# Tuning a minibinder against a Streptomyces DUF2383 protein

The target is a DUF2383 domain-containing protein from Streptomyces, possibly just one domain of it.

Target sequence: MSLEPLLRALHDAEHALAQHFEDVAAEHRAEHEVHHVARDLARWSLRHAEALAVFSGRGVGEHAVRRVPADGYPHAVLRRERRLCLLNDLRQVHLHATAVAVDWEMLSQAAQALRRPELQRLAADCRPETLRQTAWAQGQLTVLSPQLLTVAPGG

Starting binder: MDEDLTYAEIFYYAREIAREDPDFARRYNRILKKMSRLYDLSDEETDRLFEALARELLEYIRRYFRRR

Here is the predicted structure of the unmutated complex.
């Protein structure tokens, strides 16, 4: 019967993920790869959201406001430990993109079962890019975690 | 930057290749070190130098795929 709830949720989640990557890029301009790559990745999520708008019952630019989760360490701690801020932001955007990738897999399987080839194609086009978003964030954490967690704080 | 690849694509391929090819990994890490030393410059100069380093990395990526 209806994939509309999933399509709406995924549309809104991709908008939220785009904002999440923009926030990461803005907060970490001195981390040049993070700054430039996160901005590119935000644009990928916006393209996904625009493509989903056709099916979600939302107009272009219309979406439920989804706030980037303000979890992890308290703001006071993060202010004093900027290295931890970067790691926390990468952790959170990785989890966010991973959840979106799961939603794309669910859409892909449901579209196949319902024989909706346009939705199957949409998921086949978008899910690999979402997986690349997760892979980028995880790659950053793999490289930066030992550098930032095991070296004395600098200044 | 070449319209063929975005920064996200360049770093994605570079990281994937570096996992498999130690010689590429050394070149990749050298470029990362140069990028980490971009400070005390205007944002415009920093972006220009970052782009030049990213283009060098793209050249290594292209060489890698041509050999395969």
């Amino acid at each position: 019967m209806s994939l509309e709830p999933l399509l709406r949720a995924l549309h809104d989640a991709e908008h939220a993920l785009a904002q999440h990557f923009e926030d990461v890029a803005a907060e970490h301009r001195a981390e040049h790869e993070v700054h430039h790559v996160a901005r590119d990745l935000a644009r990928w999520s916006l393209r996904h959201a625009e493509a989903l708008a056709v099916f979600s019952g939302r107009g272009v630019g219309e979406h439920a406001v989804r706030r980037v989760p303000a979890d992890g360490y308290p703001h006071a701690v993060l202010r004093r430990e900027r290295r931890l801020c970067l790691l926390n932001d990468l952790r959170q955007v990785h989890l966010h993109a991973t959840a979106v990738a799961v939603d794309w897999e669910m859409l892909s399987q449901a579209a196949q079962a319902l024989r909706r080839p346009e939705l199957q194609r949409l998921a086949a086009d978008c899910r690999p890019e979402t997986l690349r978003q997760t892979a980028w964030a995880q790659g950053q954490l793999t490289v930066l975690s030992p550098q930032l967690l095991t070296v004395a704080p600098g200044g | 930057m070449d319209e063929d690849l975005t920064y996200a694509e360049i770093f994605y391929y570079a990281r994937e290749i570096a996992r498999e090819d130690p010689d590429f990994a050394r070149r990749y890490n050298r470029i990362l070190k140069k990028m980490s030393r971009l400070y005390d410059l205007s944002d415009e100069e920093t972006d220009r130098l970052f782009e030049a380093l990213a283009r060098e990395l793209l050249e290594y990526i292209r060489r890698y795929f041509r050999r395969r």

All structures and binding outcomes here are computer predictions, not measurements.

## 1. E20K

The parent sequence is the best design so far, initially the starting binder. Its E20, in helix 1, makes no lasting contact with the target. Does E20K improve predicted binding?

Result: No, the two are on a par, and the parent stays. K20 is also out of contact, which probably explains why reversing the charge matters so little.

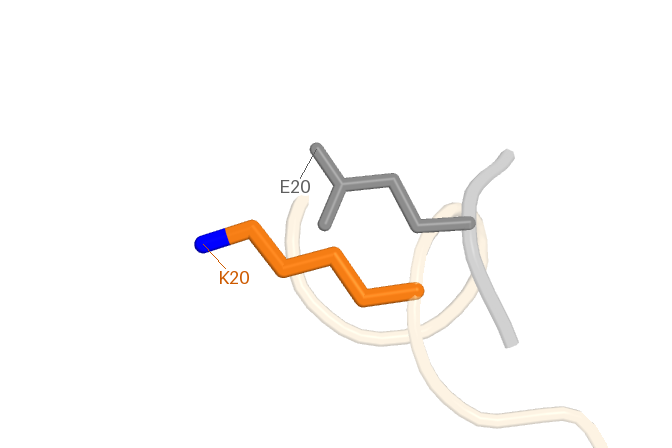
E20K, with no target residue near enough to draw; close-ups show old side chains in gray, new ones in orange and target residues in blue. In every panel, a dashed line is a polar contact in that particular model; the text goes by what most predictions agree on, which may be fewer bonds.

## 2. R15L

The binder's R15, in helix 1, forms a salt bridge with target E33 and rests against G139. Claim: R15L is predicted to bind better than the parent sequence. Agree or disagree?

Result: Disagree; it is predicted to bind worse and is dropped. The mutant cannot be placed reliably on the target. Leucine has no charge to pair with E33, a likely cause.

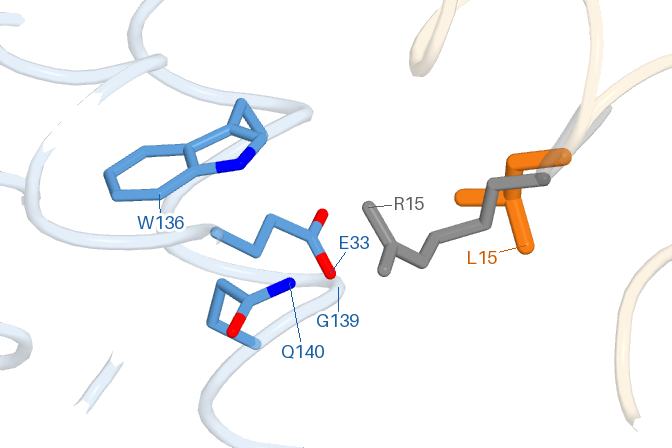
R15L with target E33, W136, G139 and Q140.

## 3. D47A

In binder helix 3, D47 makes a salt bridge to target R29 and a hydrogen bond to H36. Would D47A make predicted binding better or worse?

Result: Much worse, so D47 stays. No dependable binding arrangement emerges. Alanine's methyl group can supply neither polar interaction, suggesting that the carboxylate anchors this helix.

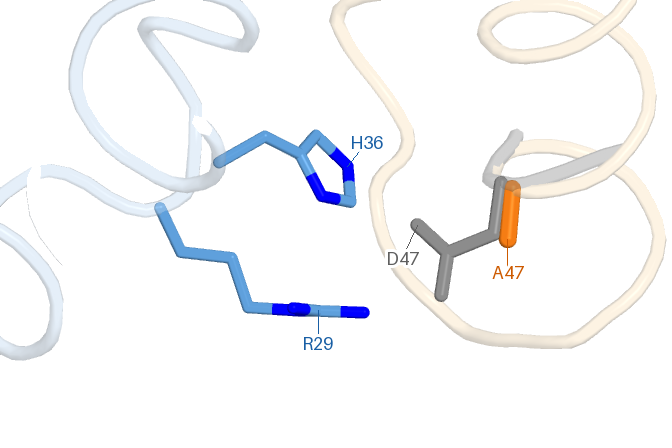
D47A, overlaid on the parent's pose, with target R29 and H36.

## 4. R15N

Binder R15, the partner of target E33 and neighbor of G139, now becomes a small polar residue. What happens to predicted affinity with R15N?

Result: It falls, and the substitution is discarded. The binding position is again uncertain. Asparagine can form hydrogen bonds, yet fails as leucine does, so this site probably needs arginine's positive charge, its reach, or both.

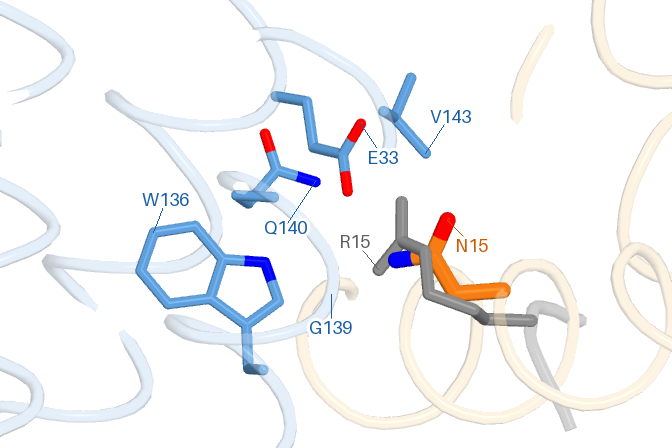
R15N with target E33, W136, G139, Q140 and V143.

## 5. M35Y

M35, in binder helix 2, only grazes target H32. Would M35Y hurt how the binder sticks?

Result: Yes, it is predicted to hurt badly, and the parent stands. With no trustworthy complex to inspect, the cause is unclear. A broad, rigid ring may not fit where methionine does, whether beside H32 or among the binder's own helices.

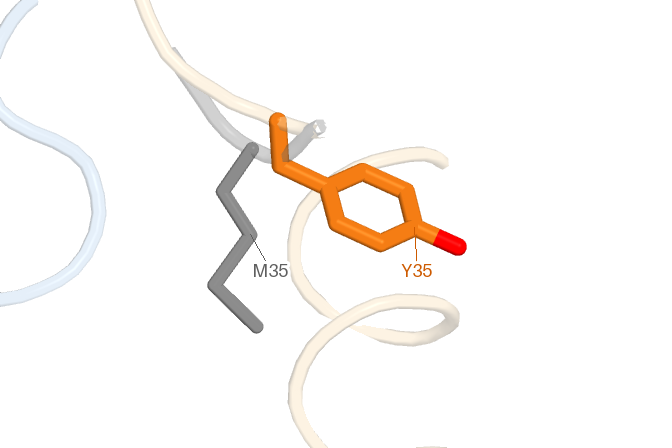
M35Y, with no target residue within drawing range.

## 6. Y13W

Y13, in binder helix 1, brushes target R132. Is the predicted effect of Y13W beneficial, detrimental or neutral?

Result: Neutral, so the parent is unchanged. W13 keeps no consistent contact with the target, which suggests that the light touch on R132 contributes little.

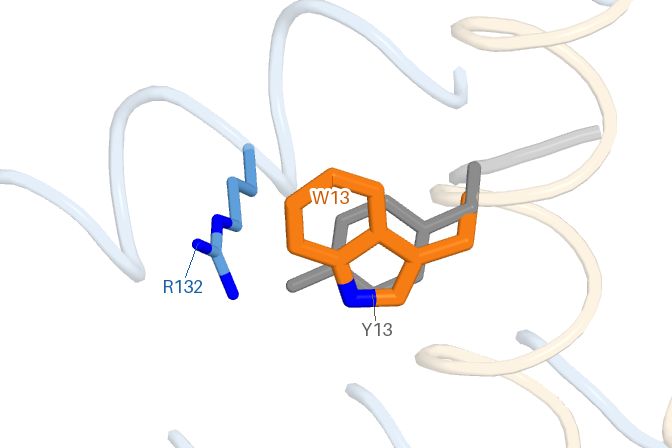
Y13W with target R132.

## 7. F50A

From binder helix 3, F50 lies against target H32, E33 and H36. Does F50A improve predicted binding over the parent sequence?

Result: No, it declines sharply, and F50 is retained. The mutant has no well-defined position on the target. Removing the ring probably leaves a gap where a broad nonpolar surface meets the histidines.

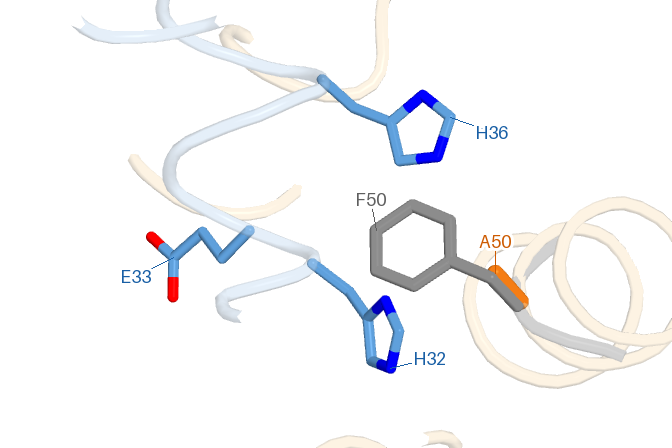
F50A, overlaid on the parent's pose, with target H32, E33 and H36.

## 8. T46E

T46, also in binder helix 3, sits against target H32. Claim: T46E has higher predicted affinity than the parent sequence. Agree or disagree?

Result: Agree, it is predicted to bind better and becomes the parent sequence. E46 still leans on H32 and gains no new partner, so the contacts do not explain the improvement. Glutamate favors helices more than threonine does, and its charge may suit a neighboring histidine.

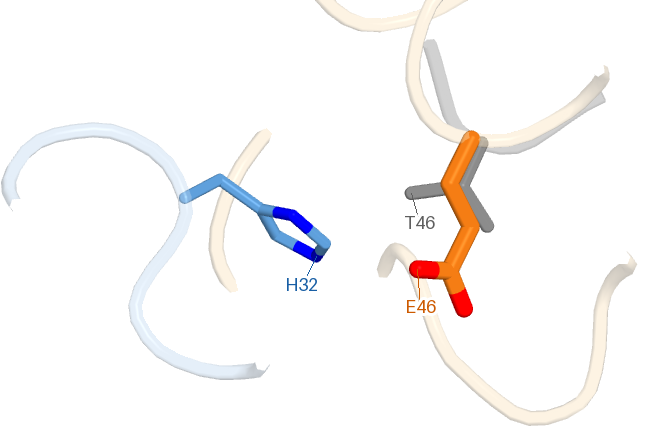
T46E with target H32.

## 9. M35I

The parent, now carrying E46, still has M35 at the fringe of target H32. Would M35I make predicted binding worse or better?

Result: Better, and I35 joins the parent sequence. The glancing contact becomes firm packing against H32. Given tyrosine's result, shape seems to matter here: a compact, branched side chain may settle where an aromatic ring cannot.

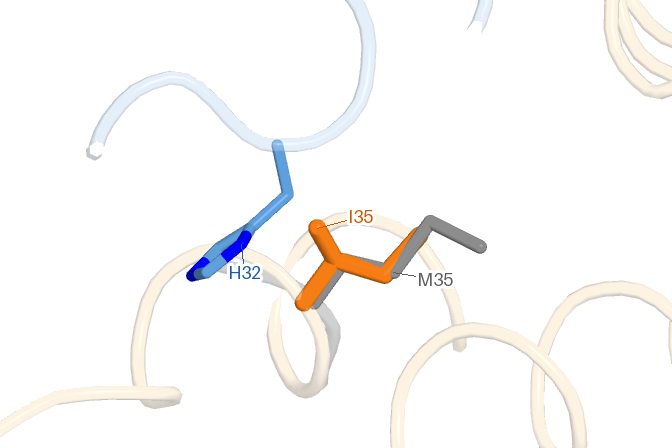
M35I with target H32.

## 10. T6D/L38I

Both positions lie in binder loops. T6 skims target D40 and W44, while L38 nestles against H32 and hydrogen-bonds to it through the backbone. What happens to predicted affinity with T6D/L38I?

Result: It rises, and both substitutions carry forward. D6 hydrogen-bonds to W44 and presses against D40, despite their like charges. I38 preserves leucine's interactions, and binder E9 now contacts W44. Closer engagement of W44 may outweigh the repulsion, but neither substitution is tested alone, so the credit cannot be divided.

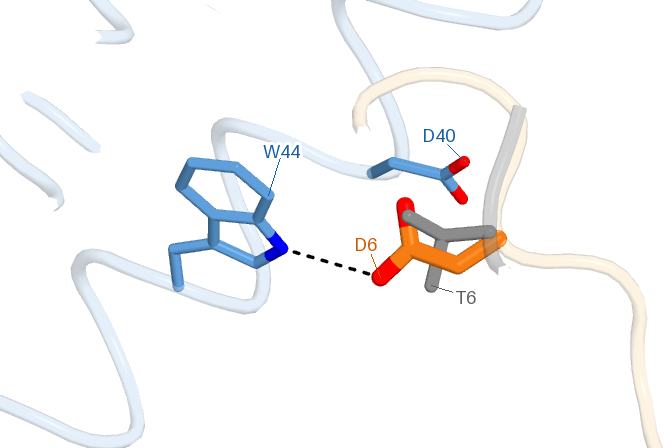
T6D with target D40 and W44.

## 11. Y12W/R62V

Y12, in binder helix 1, lies against target R132, whereas R62, in helix 3, has no regular target partner. Would Y12W/R62V hurt predicted binding?

Result: No, there is likely no real effect, and the pair is not adopted. W12 maintains the R132 contact and V62 remains uninvolved. Either aromatic ring can plausibly offer arginine a flat surface.

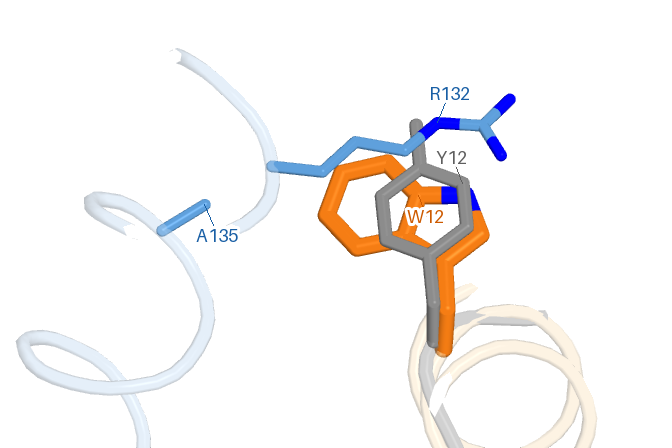
Y12W with target R132 and A135.

## 12. E3L

E3 sits in the binder's N-terminal loop, without a stable target contact. Which label fits the prediction for E3L: beneficial, detrimental or neutral?

Result: Neutral, and E3 remains. L3 finds no partner either. A hydrophobic side chain presumably offers little when it has no surface to bury against.

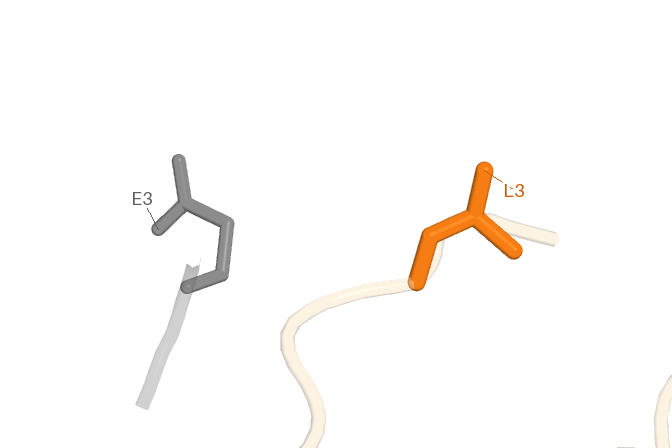
E3L, with the parent overlaid on the mutant's pose and no target residue near enough to show.

## 13. E9Y/I38Y

E9, in binder helix 1, contacts target W44. The loop residue I38 rests on target H32 and makes a backbone hydrogen bond to it. Does E9Y/I38Y improve predicted binding?

Result: No, it drops steeply, and both substitutions are rejected. Y9 keeps W44, reaches target R132 and hydrogen-bonds to target E129. Y38 still touches H32, but the backbone hydrogen bond is gone. The ring may push the loop out of place, though either substitution could be responsible. Extra contacts do not guarantee a better design.

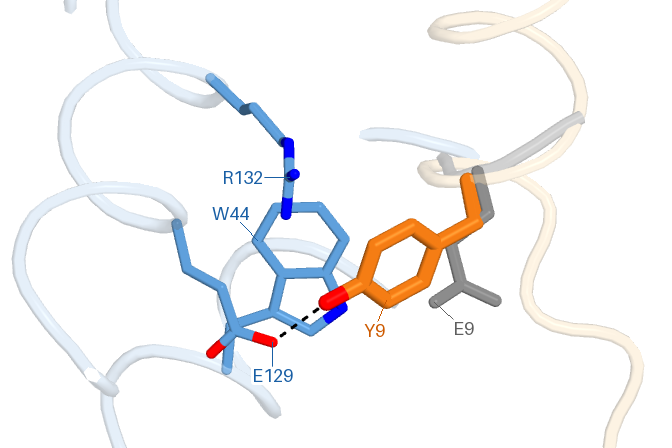
E9Y with target W44, E129 and R132.

## 14. I61V

I61, in binder helix 3, has no persistent contact with the target. Claim: I61V is predicted to outperform the parent sequence. Agree or disagree?

Result: Disagree; they are about equal, and the parent holds. V61 also stays off the interface, and losing a single carbon probably disturbs the binder very little.

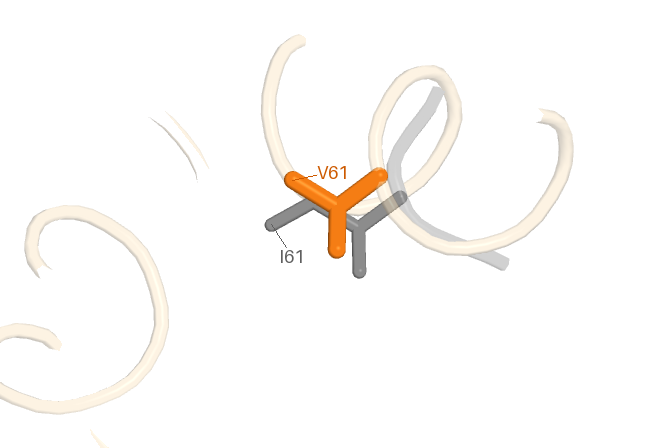
I61V, with no target residue close enough to appear.

## 15. Y60L

Its neighbor Y60 likewise has no regular partner on the target. Would Y60L leave predicted binding better or worse?

Result: Neither, so Y60 is kept. L60 forms no lasting contact, and leucine suits helices well, so the binding face is probably undisturbed.

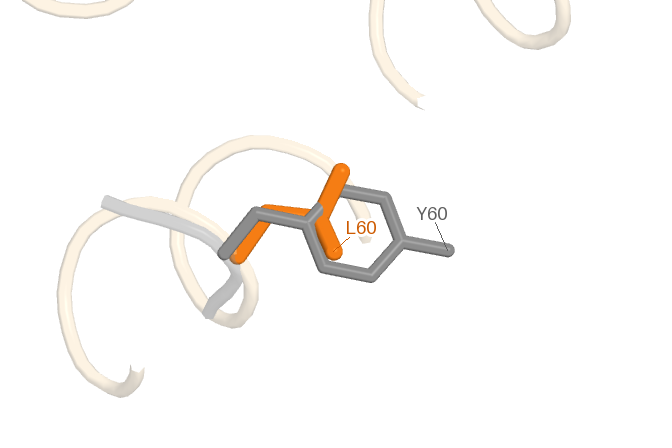
Y60L, with no nearby target residue drawn.

## 16. A8K

A8, in binder helix 1, tucks against target L41 and W44, and its backbone hydrogen-bonds to D40. What happens to predicted affinity with A8K?

Result: It falls steeply, and A8 stays. No convincing bound arrangement is found. Although lysine could in principle pair with D40, it probably lacks room in this snug, largely nonpolar spot and may disrupt the backbone hydrogen bond.

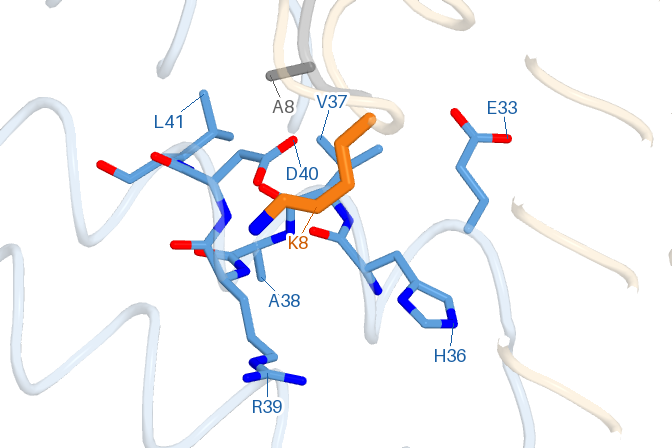
A8K, overlaid on the parent's pose, with target E33, H36, V37, A38, R39, D40 and L41.

## 17. R63A

R63, late in binder helix 3, does not consistently engage the target. Would R63A hurt predicted binding?

Result: No, a real effect is unlikely, and the parent is retained. A63 is equally uninvolved. Unlike R15, this arginine has no salt bridge with the target to lose.

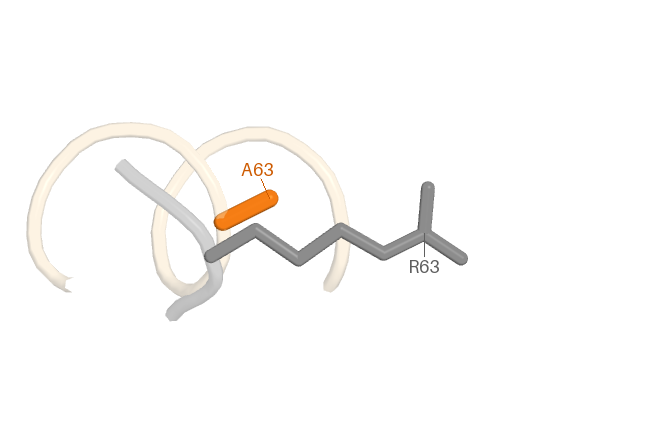
R63A, with no target residue in drawing range.

## 18. R27K

R27, in binder helix 2, makes no sustained target contact. Is R27K predicted to be beneficial, detrimental or neutral?

Result: Neutral, and it is not carried forward. K27 preserves the positive charge and also stays clear of the interface, so there is little reason to expect a change.

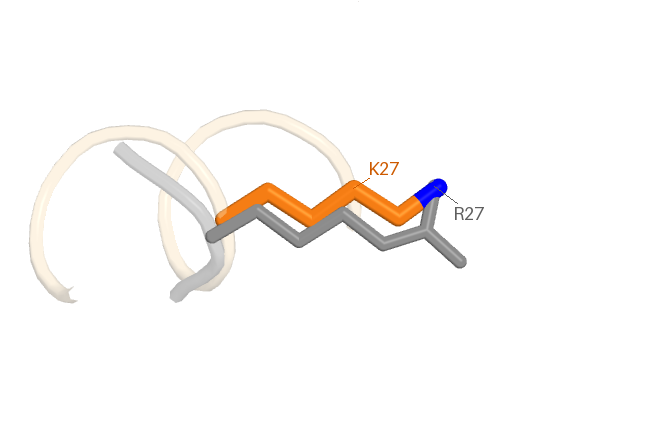
R27K, with no target residue near enough to draw.

## What this target wants from a binder

The best design is T6D/M35I/L38I/T46E. It is predicted to bind far better than the starting binder, with a confidently modelled interface.

Final sequence: MDEDLDYAEIFYYAREIAREDPDFARRYNRILKKISRIYDLSDEEEDRLFEALARELLEYIRRYFRRR

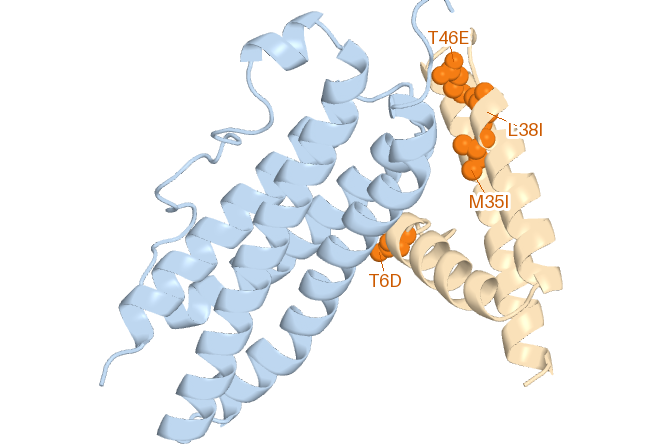
The final complex, with the target in pale blue, the binder in pale orange and side chains that differ from the start as orange spheres.

The predictions favor a binder that follows the target helix from H32 to W44, with complementary charges holding target R29 and E33. Keep an acidic residue at binder position 47 for R29 and H36, and arginine at 15 for E33. Binder D43 also pairs with R29, although it is never varied.

Around target H32, the predictions favor an aromatic ring at binder position 50, isoleucine at 35 and glutamate at 46. At 38, leucine and isoleucine both preserve the backbone hydrogen bond.

Along binder helix 1, position 8 appears to need a small side chain against target L41 and W44. The aromatics Y7 and F11, both untested, cover target H36, E33 and V37, while either tyrosine or tryptophan at 12 meets R132. Binder D6 and E9 engage W44, though D6 is favored only as part of a pair with I38.

The predictions argue against removing the charge at binder position 15 or 47, shrinking F50, or placing lysine at 8, tyrosine at 35, or tyrosines at both 9 and 38. The substitutions tried away from the interface leave predicted binding about where it is.